How does a small helical protein grip a surface where exposed aromatic and aliphatic side chains lie among charged ones? It has to cover the greasy groups without stranding polar groups away from water. That is the problem posed by this site on a STAS/SEC14 domain-containing protein from Bacteroidota, and the binder is an 81-residue minibinder. All the complexes here are computer models, and every outcome is predicted from them, not measured.

Target: METIEVGKHCKITVIDHVPCIKIKWFGFPPSEEFKKGCNTALDLLVKYSFTKILTDNREAKVFAVEDQKWLNNEWLPKAQALGYRGSATLLPDDPFITFAIKNITAKRDPKMFATKFFTDEKEALRWLKQI

Starting binder: NKEELKEKMKEIIKEEVAKFPELPKEVKKKIVKNAKKFVKSIIKEDKSPELQKKILKSFREELKLFLEYVAEKLKELEEKQ

Modelled complex:
């Protein structure tokens, strides 16, 4: 199973049997690591012709507001054009961090993009496999 | 340094919560307690000055949005009675 570390705040894993790209965030990533992590995940998604991403935020804190804007306004439209169509997100048990994470994705069009939140990784992978 | 970041984040909690006098005291206490728990988790590691600025900005904006959300939901529950 292919795994790439992008600084100390990002770990990316290729999961062949779903299939999906898993991106795990730690702490509060600097903008350079955030952008590199997101772009590396997209490069792998394109390389393997995958369409689904599992985002593991269980050890994430908060993401910079400017990085959230970049993600939604620049990265996501590009990723969708390149085949990204399904997102599962693993949530921490902190209600403040959970709210912040859900707010990042609140404006996505559900007809164009499947999005679901989980606390259990096995359930998230099962759901991603079905869609 | 992490003591300076900690104190600035605590000031943000005080400032933003004070802007919501309509929230019940018990709700404010729970929000403050959770926000302080978040502060403790974020300051465990030293941060560069640039990252500290981004943390402070993002924390204030997310806390403001969270407080607005809670206030809106409580208002909706009252209107459904």
């Amino acid at each position: 199973m292919e795994t790439i570390e992008v600084g100390k705040h990002c770990k990316i894993t290729v999961i062949d049997h779903v299939p999906c790209i898993k991106i795990k965030w730690f702490g509060f990533p600097p903008s350079e690591e955030f952008k590199k992590g997101c772009n590396t995940a997209l490069d792998l998604l394109v390389k393997y012709s995958f369409t689904k991403i599992l985002t593991d935020n269980r050890e994430a804190k908060v993401f910079a507001v400017e990085d959230q804007k970049w993600l939604n306004n620049e990265w996501l439209p590009k990723a969708q054009a390149l085949g990204y169509r399904g997102s599962a997100t693993l949530l921490p048990d902190d209600p403040f961090i959970t709210f912040a994470i859900k707010n990042i994705t609140a404006k996505r069009d559900p007809k164009m993009f499947a999005t679901k939140f989980f606390t259990d990784e096995k359930e998230a992978l099962r759901w991603l496999k079905q869609i | 340094n992490k003591e300076e970041l900690k104190e600035k984040m605590k000031e943000i909690i005080k400032e933003e919560v004070a802007k919501f006098p309509e929230l019940p005291k018990e709700v404010k206490k729970k929000i403050v307690k959770n926000a302080k728990k978040f502060v403790k988790s974020i300051i465990k590691e030293d941060k560069s000055p640039e990252l500290q600025k981004k943390i402070l900005k993002s924390f204030r904006e997310e806390l403001k949005l969270f407080l607005e959300y809670v206030a809106e939901k409580l208002k909706e529950l009252e209107e459904k009675q």

Each mutant is compared with the parent, the best design so far. Replacements are always in the binder.

Problem. I43, in binder helix 2, has no steady contact with the target. What does I43→T do?

Solution. Predicted binding is essentially unchanged, and the parent stays. T43 also makes no steady contact. Nearby, binder S41 gains a hydrogen bond to target K61, while binder I42 loses its packing there.

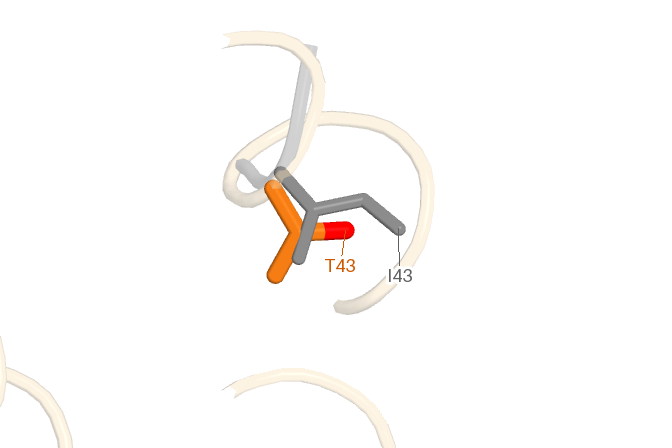
I43→T, with no target residue near enough to draw; close-ups show old side chains in gray, new ones in orange and target residues in blue. Dashes in these pictures mark polar contacts in a single prediction; the discussion ignores those that don't recur across predictions.

Problem. In helix 3, S58 touches target F28 and hydrogen-bonds to the backbone of target V65. E62 hydrogen-bonds to target Q68 and lies against F96 and A100. How does S58→K with E62→L fare?

Solution. The calculation disfavors it, and it finds no reliable pose. Lysine may be too long for the space, and leucine cannot hydrogen-bond to Q68. Either could be responsible.

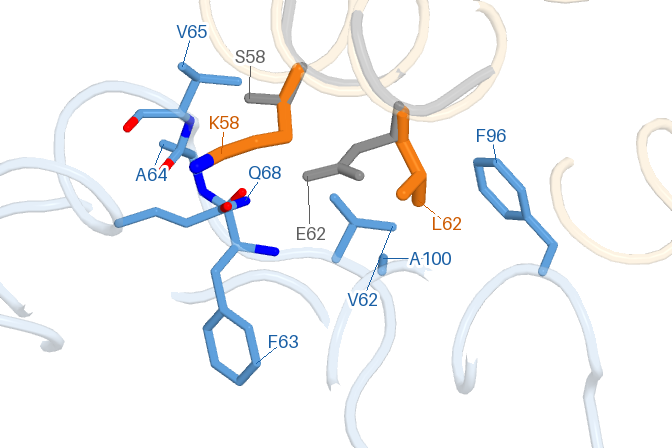
S58→K and E62→L, overlaid on the parent's pose, near target V65, Q68 and F96.

Problem. L63, in helix 3, rests on target F96. What follows from L63→I?

Solution. This mutant is expected to be a weaker binder, with an uncertain placement. Size and greasiness are preserved, so shape probably matters: isoleucine branches next to the backbone and fits a helix differently.

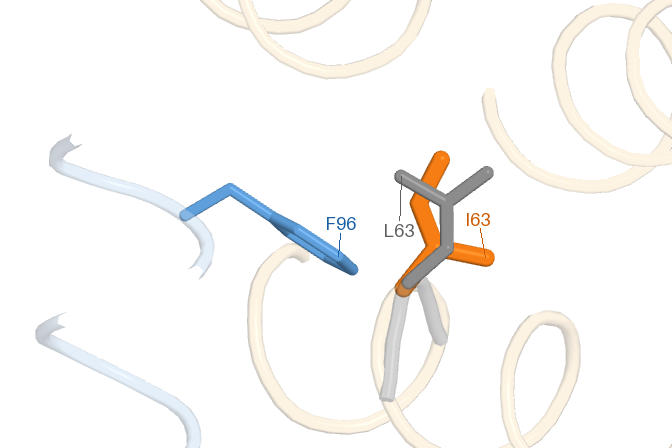
L63→I beside target F96.

Problem. F38, in helix 2, packs against target K61, V62, F96 and I97. What is the effect of F38→H?

Solution. Predicted binding is weaker, and the model cannot settle on a complex. Histidine keeps a ring, but a smaller, polar one, likely a poor match for this mostly nonpolar patch.

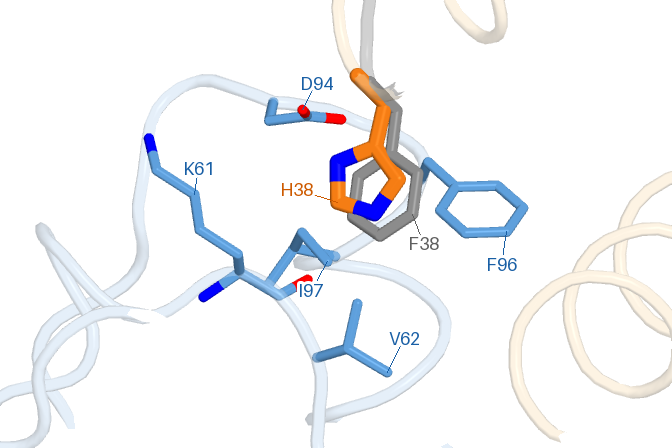
F38→H among target K61, V62, D94, F96 and I97.

Problem. F66, in helix 3, covers target F96 and F99. What if F66→I accompanies F38→M, at the position facing target V62 and I97?

Solution. The pair is disfavored by the calculation and yields no dependable pose. Both new residues are hydrophobic, which suggests that at least one position needs the breadth of a ring.

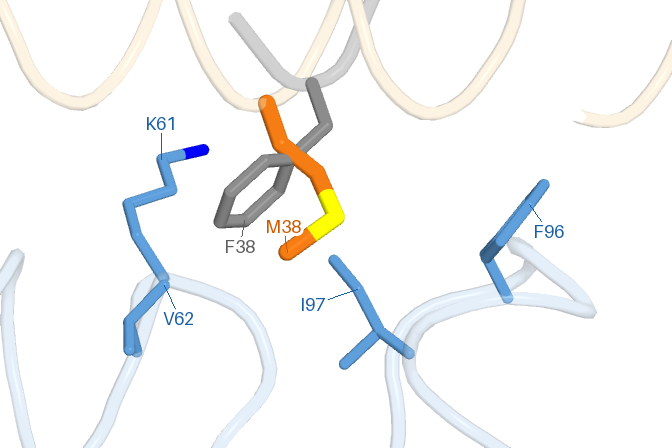
F38→M with target K61, V62, F96 and I97.

Problem. In helix 3, F59 contacts target F96, and L65 contacts target F99. How does F59→M with L65→F compare?

Solution. A weaker binder is expected, and its position is unclear. Adding a ring at 65 while removing one at 59 may spoil the fit at either place.

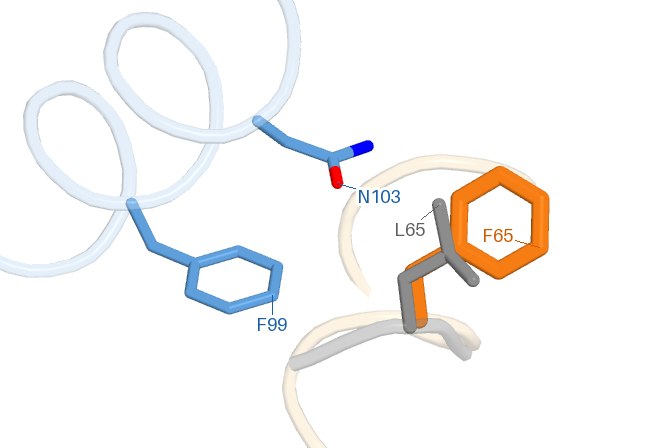
L65→F near target F99 and N103.

Problem. Binder F59 and L63 both lean on target F96. What happens with F59→Q and L63→E?

Solution. Predicted binding weakens, with no trustworthy arrangement of the chains. Polar groups replace the nonpolar cover of F96 and would probably be costly to bury.

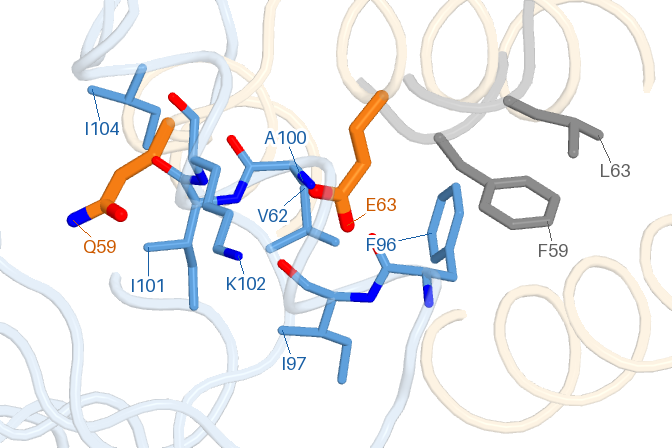
F59→Q and L63→E, overlaid on the parent's pose, around target F96, I97 and A100.

Problem. F38 meets the target patch around V62 and F96, and L65 meets target F99. What comes of F38→P with L65→T?

Solution. The calculation disfavors this mutant and cannot place it securely. Both side chains shrink, and proline may also distort helix 2.

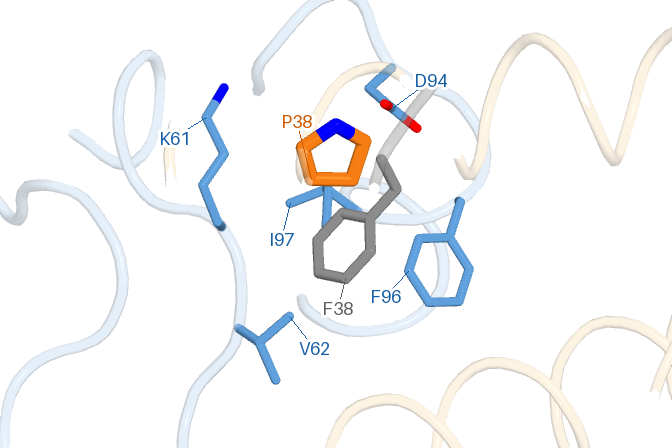
F38→P facing target K61, V62, F96 and I97.

Problem. K54, in helix 3, hydrogen-bonds to target S31, and E62 to target Q68. How does K54→F with E62→S perform?

Solution. It is expected to be a weaker binder, without a well-defined pose. Phenylalanine cannot keep the bond to S31, and serine is probably too short to reach Q68, though their effects cannot be separated.

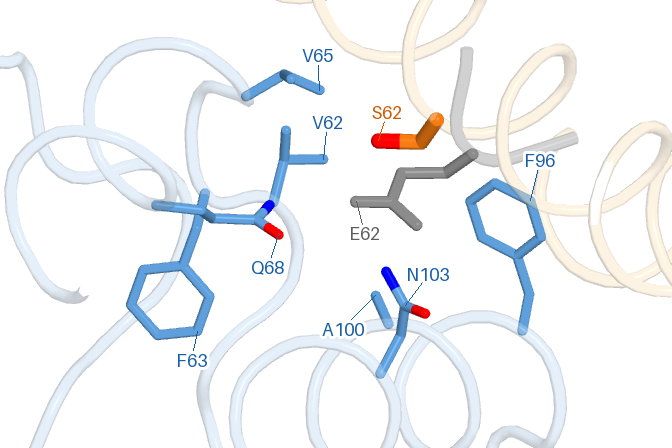
E62→S near target Q68, F96 and A100.

Problem. A35, in helix 2, makes no steady target contact. What does A35→M do?

Solution. Predicted binding is much stronger, and this mutant becomes the parent. M35 reaches target F96. Its long, flexible, nonpolar side chain likely fills space that alanine leaves empty beside the ring.

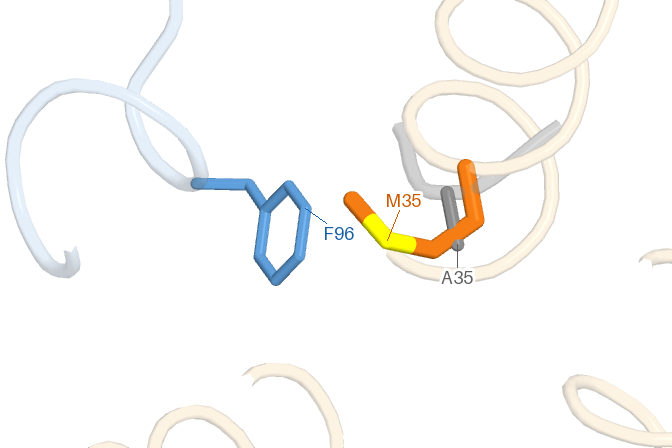
A35→M beside target F96.

Problem. Along helix 3, I55 touches target F28, F59 touches F96, L65 touches F99, and F66 now spans P95, F96 and F99. What results from I55→F, F59→V, L65→E and F66→Q together?

Solution. A much weaker binder is expected, with no reliable pose. Much of the nonpolar face meeting F96 and F99 becomes smaller or polar, a plausible cause, though no single replacement can be blamed.

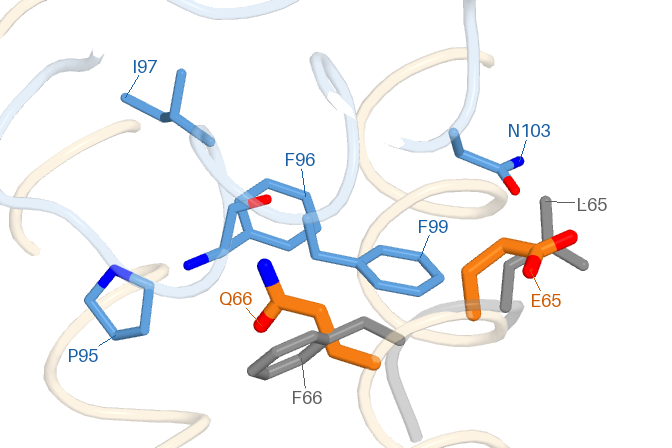
L65→E and F66→Q, overlaid on the parent's pose, near target P95, F96 and F99.

Problem. I43 has no steady target partner, while S58 touches target F28 and bonds to the V65 backbone. How does I43→T with S58→T fare?

Solution. The calculation favors it, and both replacements pass into the new parent. T58 keeps those contacts and also packs against target V62, A64 and V65. Binder K54 picks up target F28, and binder K57 picks up V65. Since I43→T alone was neutral earlier, the gain probably comes from T58, which adds a methyl group while keeping the hydroxyl.

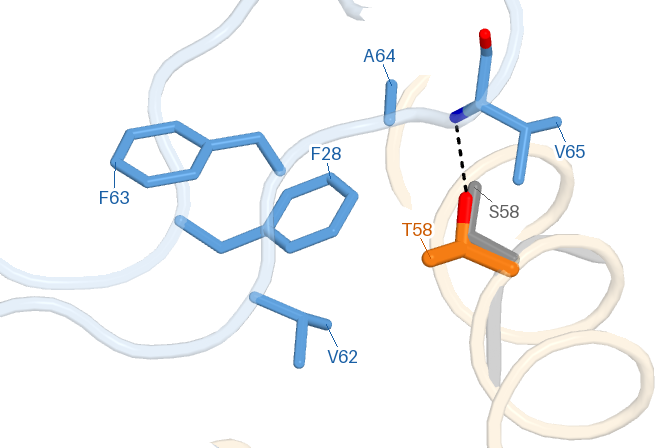
S58→T among target F28, V62, A64 and V65.

Problem. In helix 3, L51 lies against target F28 and P30, and I55 against F28. What is the effect of L51→Q with I55→Y?

Solution. Predicted binding is much weaker. Q51 retains only P30, while Y55 touches F28 and V62. Binder F38 loses target V62, and the packing just gained by K54 and K57 disappears. The bulky tyrosine may displace its neighbors while glutamine uncovers part of F28.

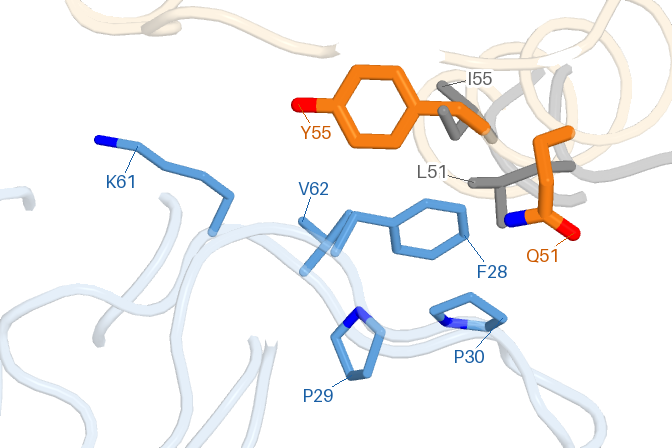
L51→Q and I55→Y around target F28, P30 and V62.

Problem. F66 sits against target P95, F96 and F99. What follows from F66→Y?

Solution. The calculation has no real preference, so the parent is kept. Y66 has the same partners, though binder K57 loses target V65. The ring apparently does the work, and the hydroxyl is tolerated.

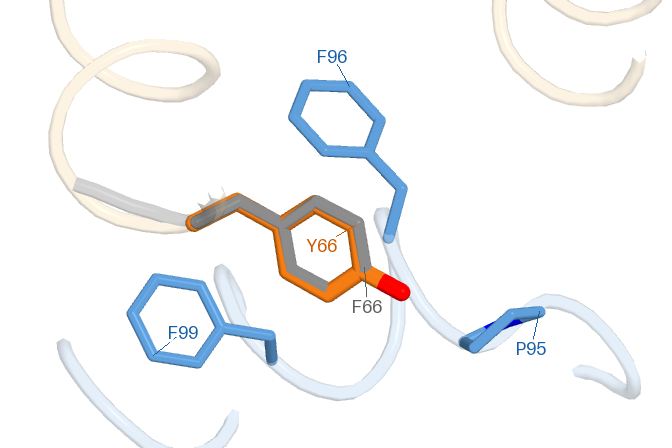
F66→Y against target P95, F96 and F99.

Problem. F38 and F66 flank target F96, while L65, F66 and Y69 in helix 3 contact target F99. What happens with F38→L, L65→K, F66→L and Y69→F?

Solution. This mutant is strongly disfavored by the calculation, and its placement is unresolved. Losing two rings around F96 and putting a charge beside F99 could each contribute.

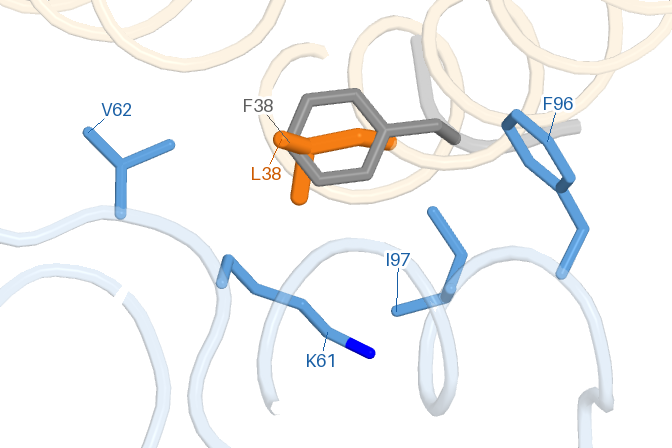
F38→L with target K61, V62, F96 and I97.

Problem. S41, in helix 2, hydrogen-bonds to target K61, and loop residue K47 has no steady contact. K54 touches target F28 and A64 and bonds to S31, while I55 touches F28. What do S41→D, K47→Y, K54→I and I55→L do together?

Solution. The mutant is expected to be a stronger binder and becomes the parent, with all four replacements. D41 forms a salt bridge with K61, Y47 and L55 pack against F28, and I54 only grazes F28 and A64. Binder E45 gains packing and a hydrogen bond with target H9, while binder K57 loses V65 and T58 loses F28. The charge pair and the added ring plausibly outweigh the losses, but neither is tested alone.

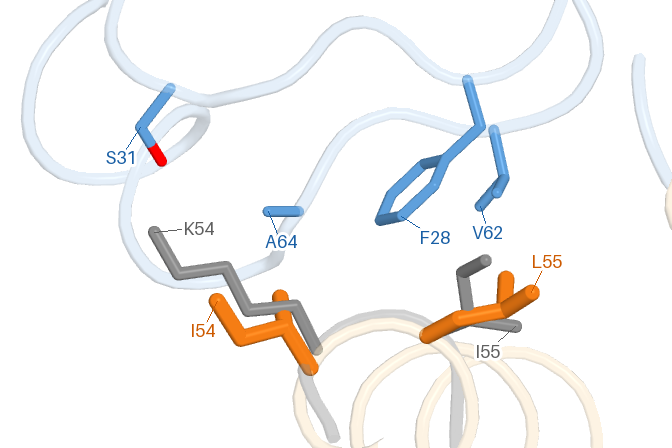
K54→I and I55→L near target F28, S31, V62 and A64.

Problem. L51 contacts target F28 and P30, I54 brushes F28 and A64, E62 bonds to Q68 and touches F96, and Y69 rests on F99. How does the combination L51→M, I54→V, E62→T and Y69→F compare?

Solution. Predicted binding is about the same, and the parent remains. M51 and F69 keep the old partners, and V54 packs against F28 and A64. T62 gives up Q68 but touches F96 and A100, while binder K57 and L63 regain V65 and F96, respectively. Extra packing may offset the lost hydrogen bond, which is evidently dispensable here.

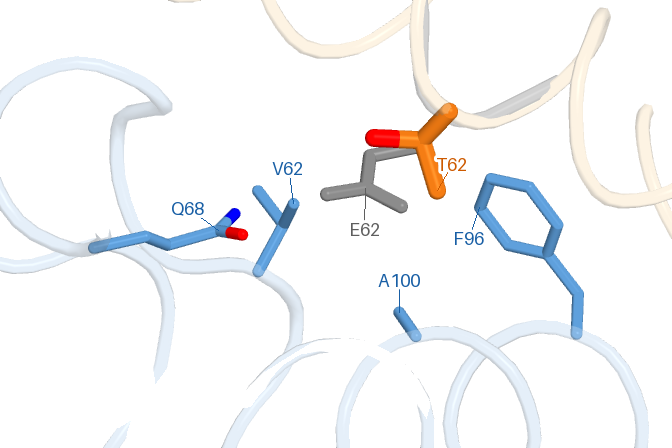
E62→T near target Q68, F96 and A100.

Problem. F38 contacts target K61, V62, F96 and I97, and I42 in helix 2 contacts F28 and K61. L51 lies on F28 and P30, and E62 meets Q68 and F96. What comes of F38→D, I42→L, L51→N and E62→Q?

Solution. Predicted binding is weaker, so the parent stands. D38 forms a salt bridge with K61 but loses the ring's packing and sits near the like charge of target D94. L42 trades F28 for V62, N51 scarcely reaches its partners, and Q62 keeps only F96. Contacts elsewhere shift both ways. The new salt bridge probably cannot repay the lost nonpolar cover.

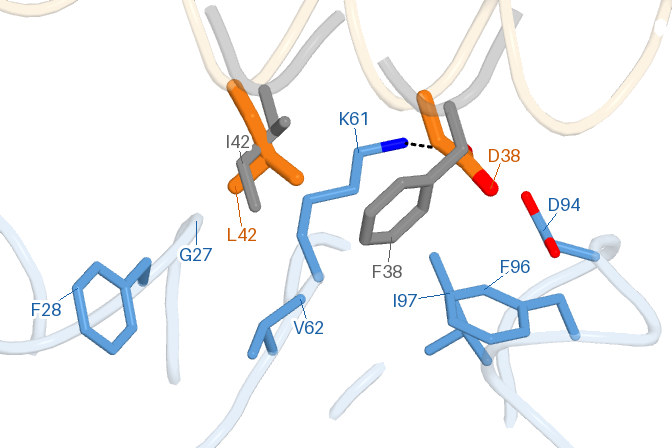
F38→D and I42→L among target F28, K61, V62, D94 and F96.

The best design overall carries A35→M, S41→D, I43→T, K47→Y, K54→I, I55→L and S58→T. It is expected to be a much stronger binder than the start, and its interface is modeled with confidence.

Final binder: NKEELKEKMKEIIKEEVAKFPELPKEVKKKIVKNMKKFVKDITKEDYSPELQKILLKTFREELKLFLEYVAEKLKELEEKQ

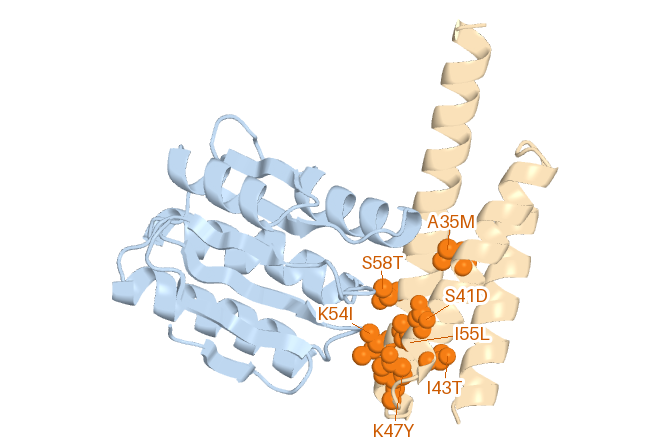
The final complex, with the target pale blue, the binder pale orange and side chains that differ from the start as orange spheres.

What does this target want? The predictions favor close nonpolar cover of its exposed phenylalanines. Target F96 is served by binder M35, F38, F59 and a ring at 66, either F or Y, with leucine preferred to isoleucine at 63. Target F99 takes that same ring, L65 and an aromatic residue at 69. Target F28 is surrounded by binder I42, Y47, L51 and L55.

Polar groups are favored where they have a matched partner: a compact threonine at binder 58 for the target V65 backbone, and, with less direct evidence, an aspartate at 41 for target K61. Binder position 43 is permissive, and 62 can take threonine, at least alongside other changes.

The calculation disfavors every mutant that removes F38 or F59, puts a polar residue at 51 or 65, or places a ring at 55. Most of these carry several replacements, so the individual warnings are tentative, but together they advise against shrinking the nonpolar face or introducing charge into it.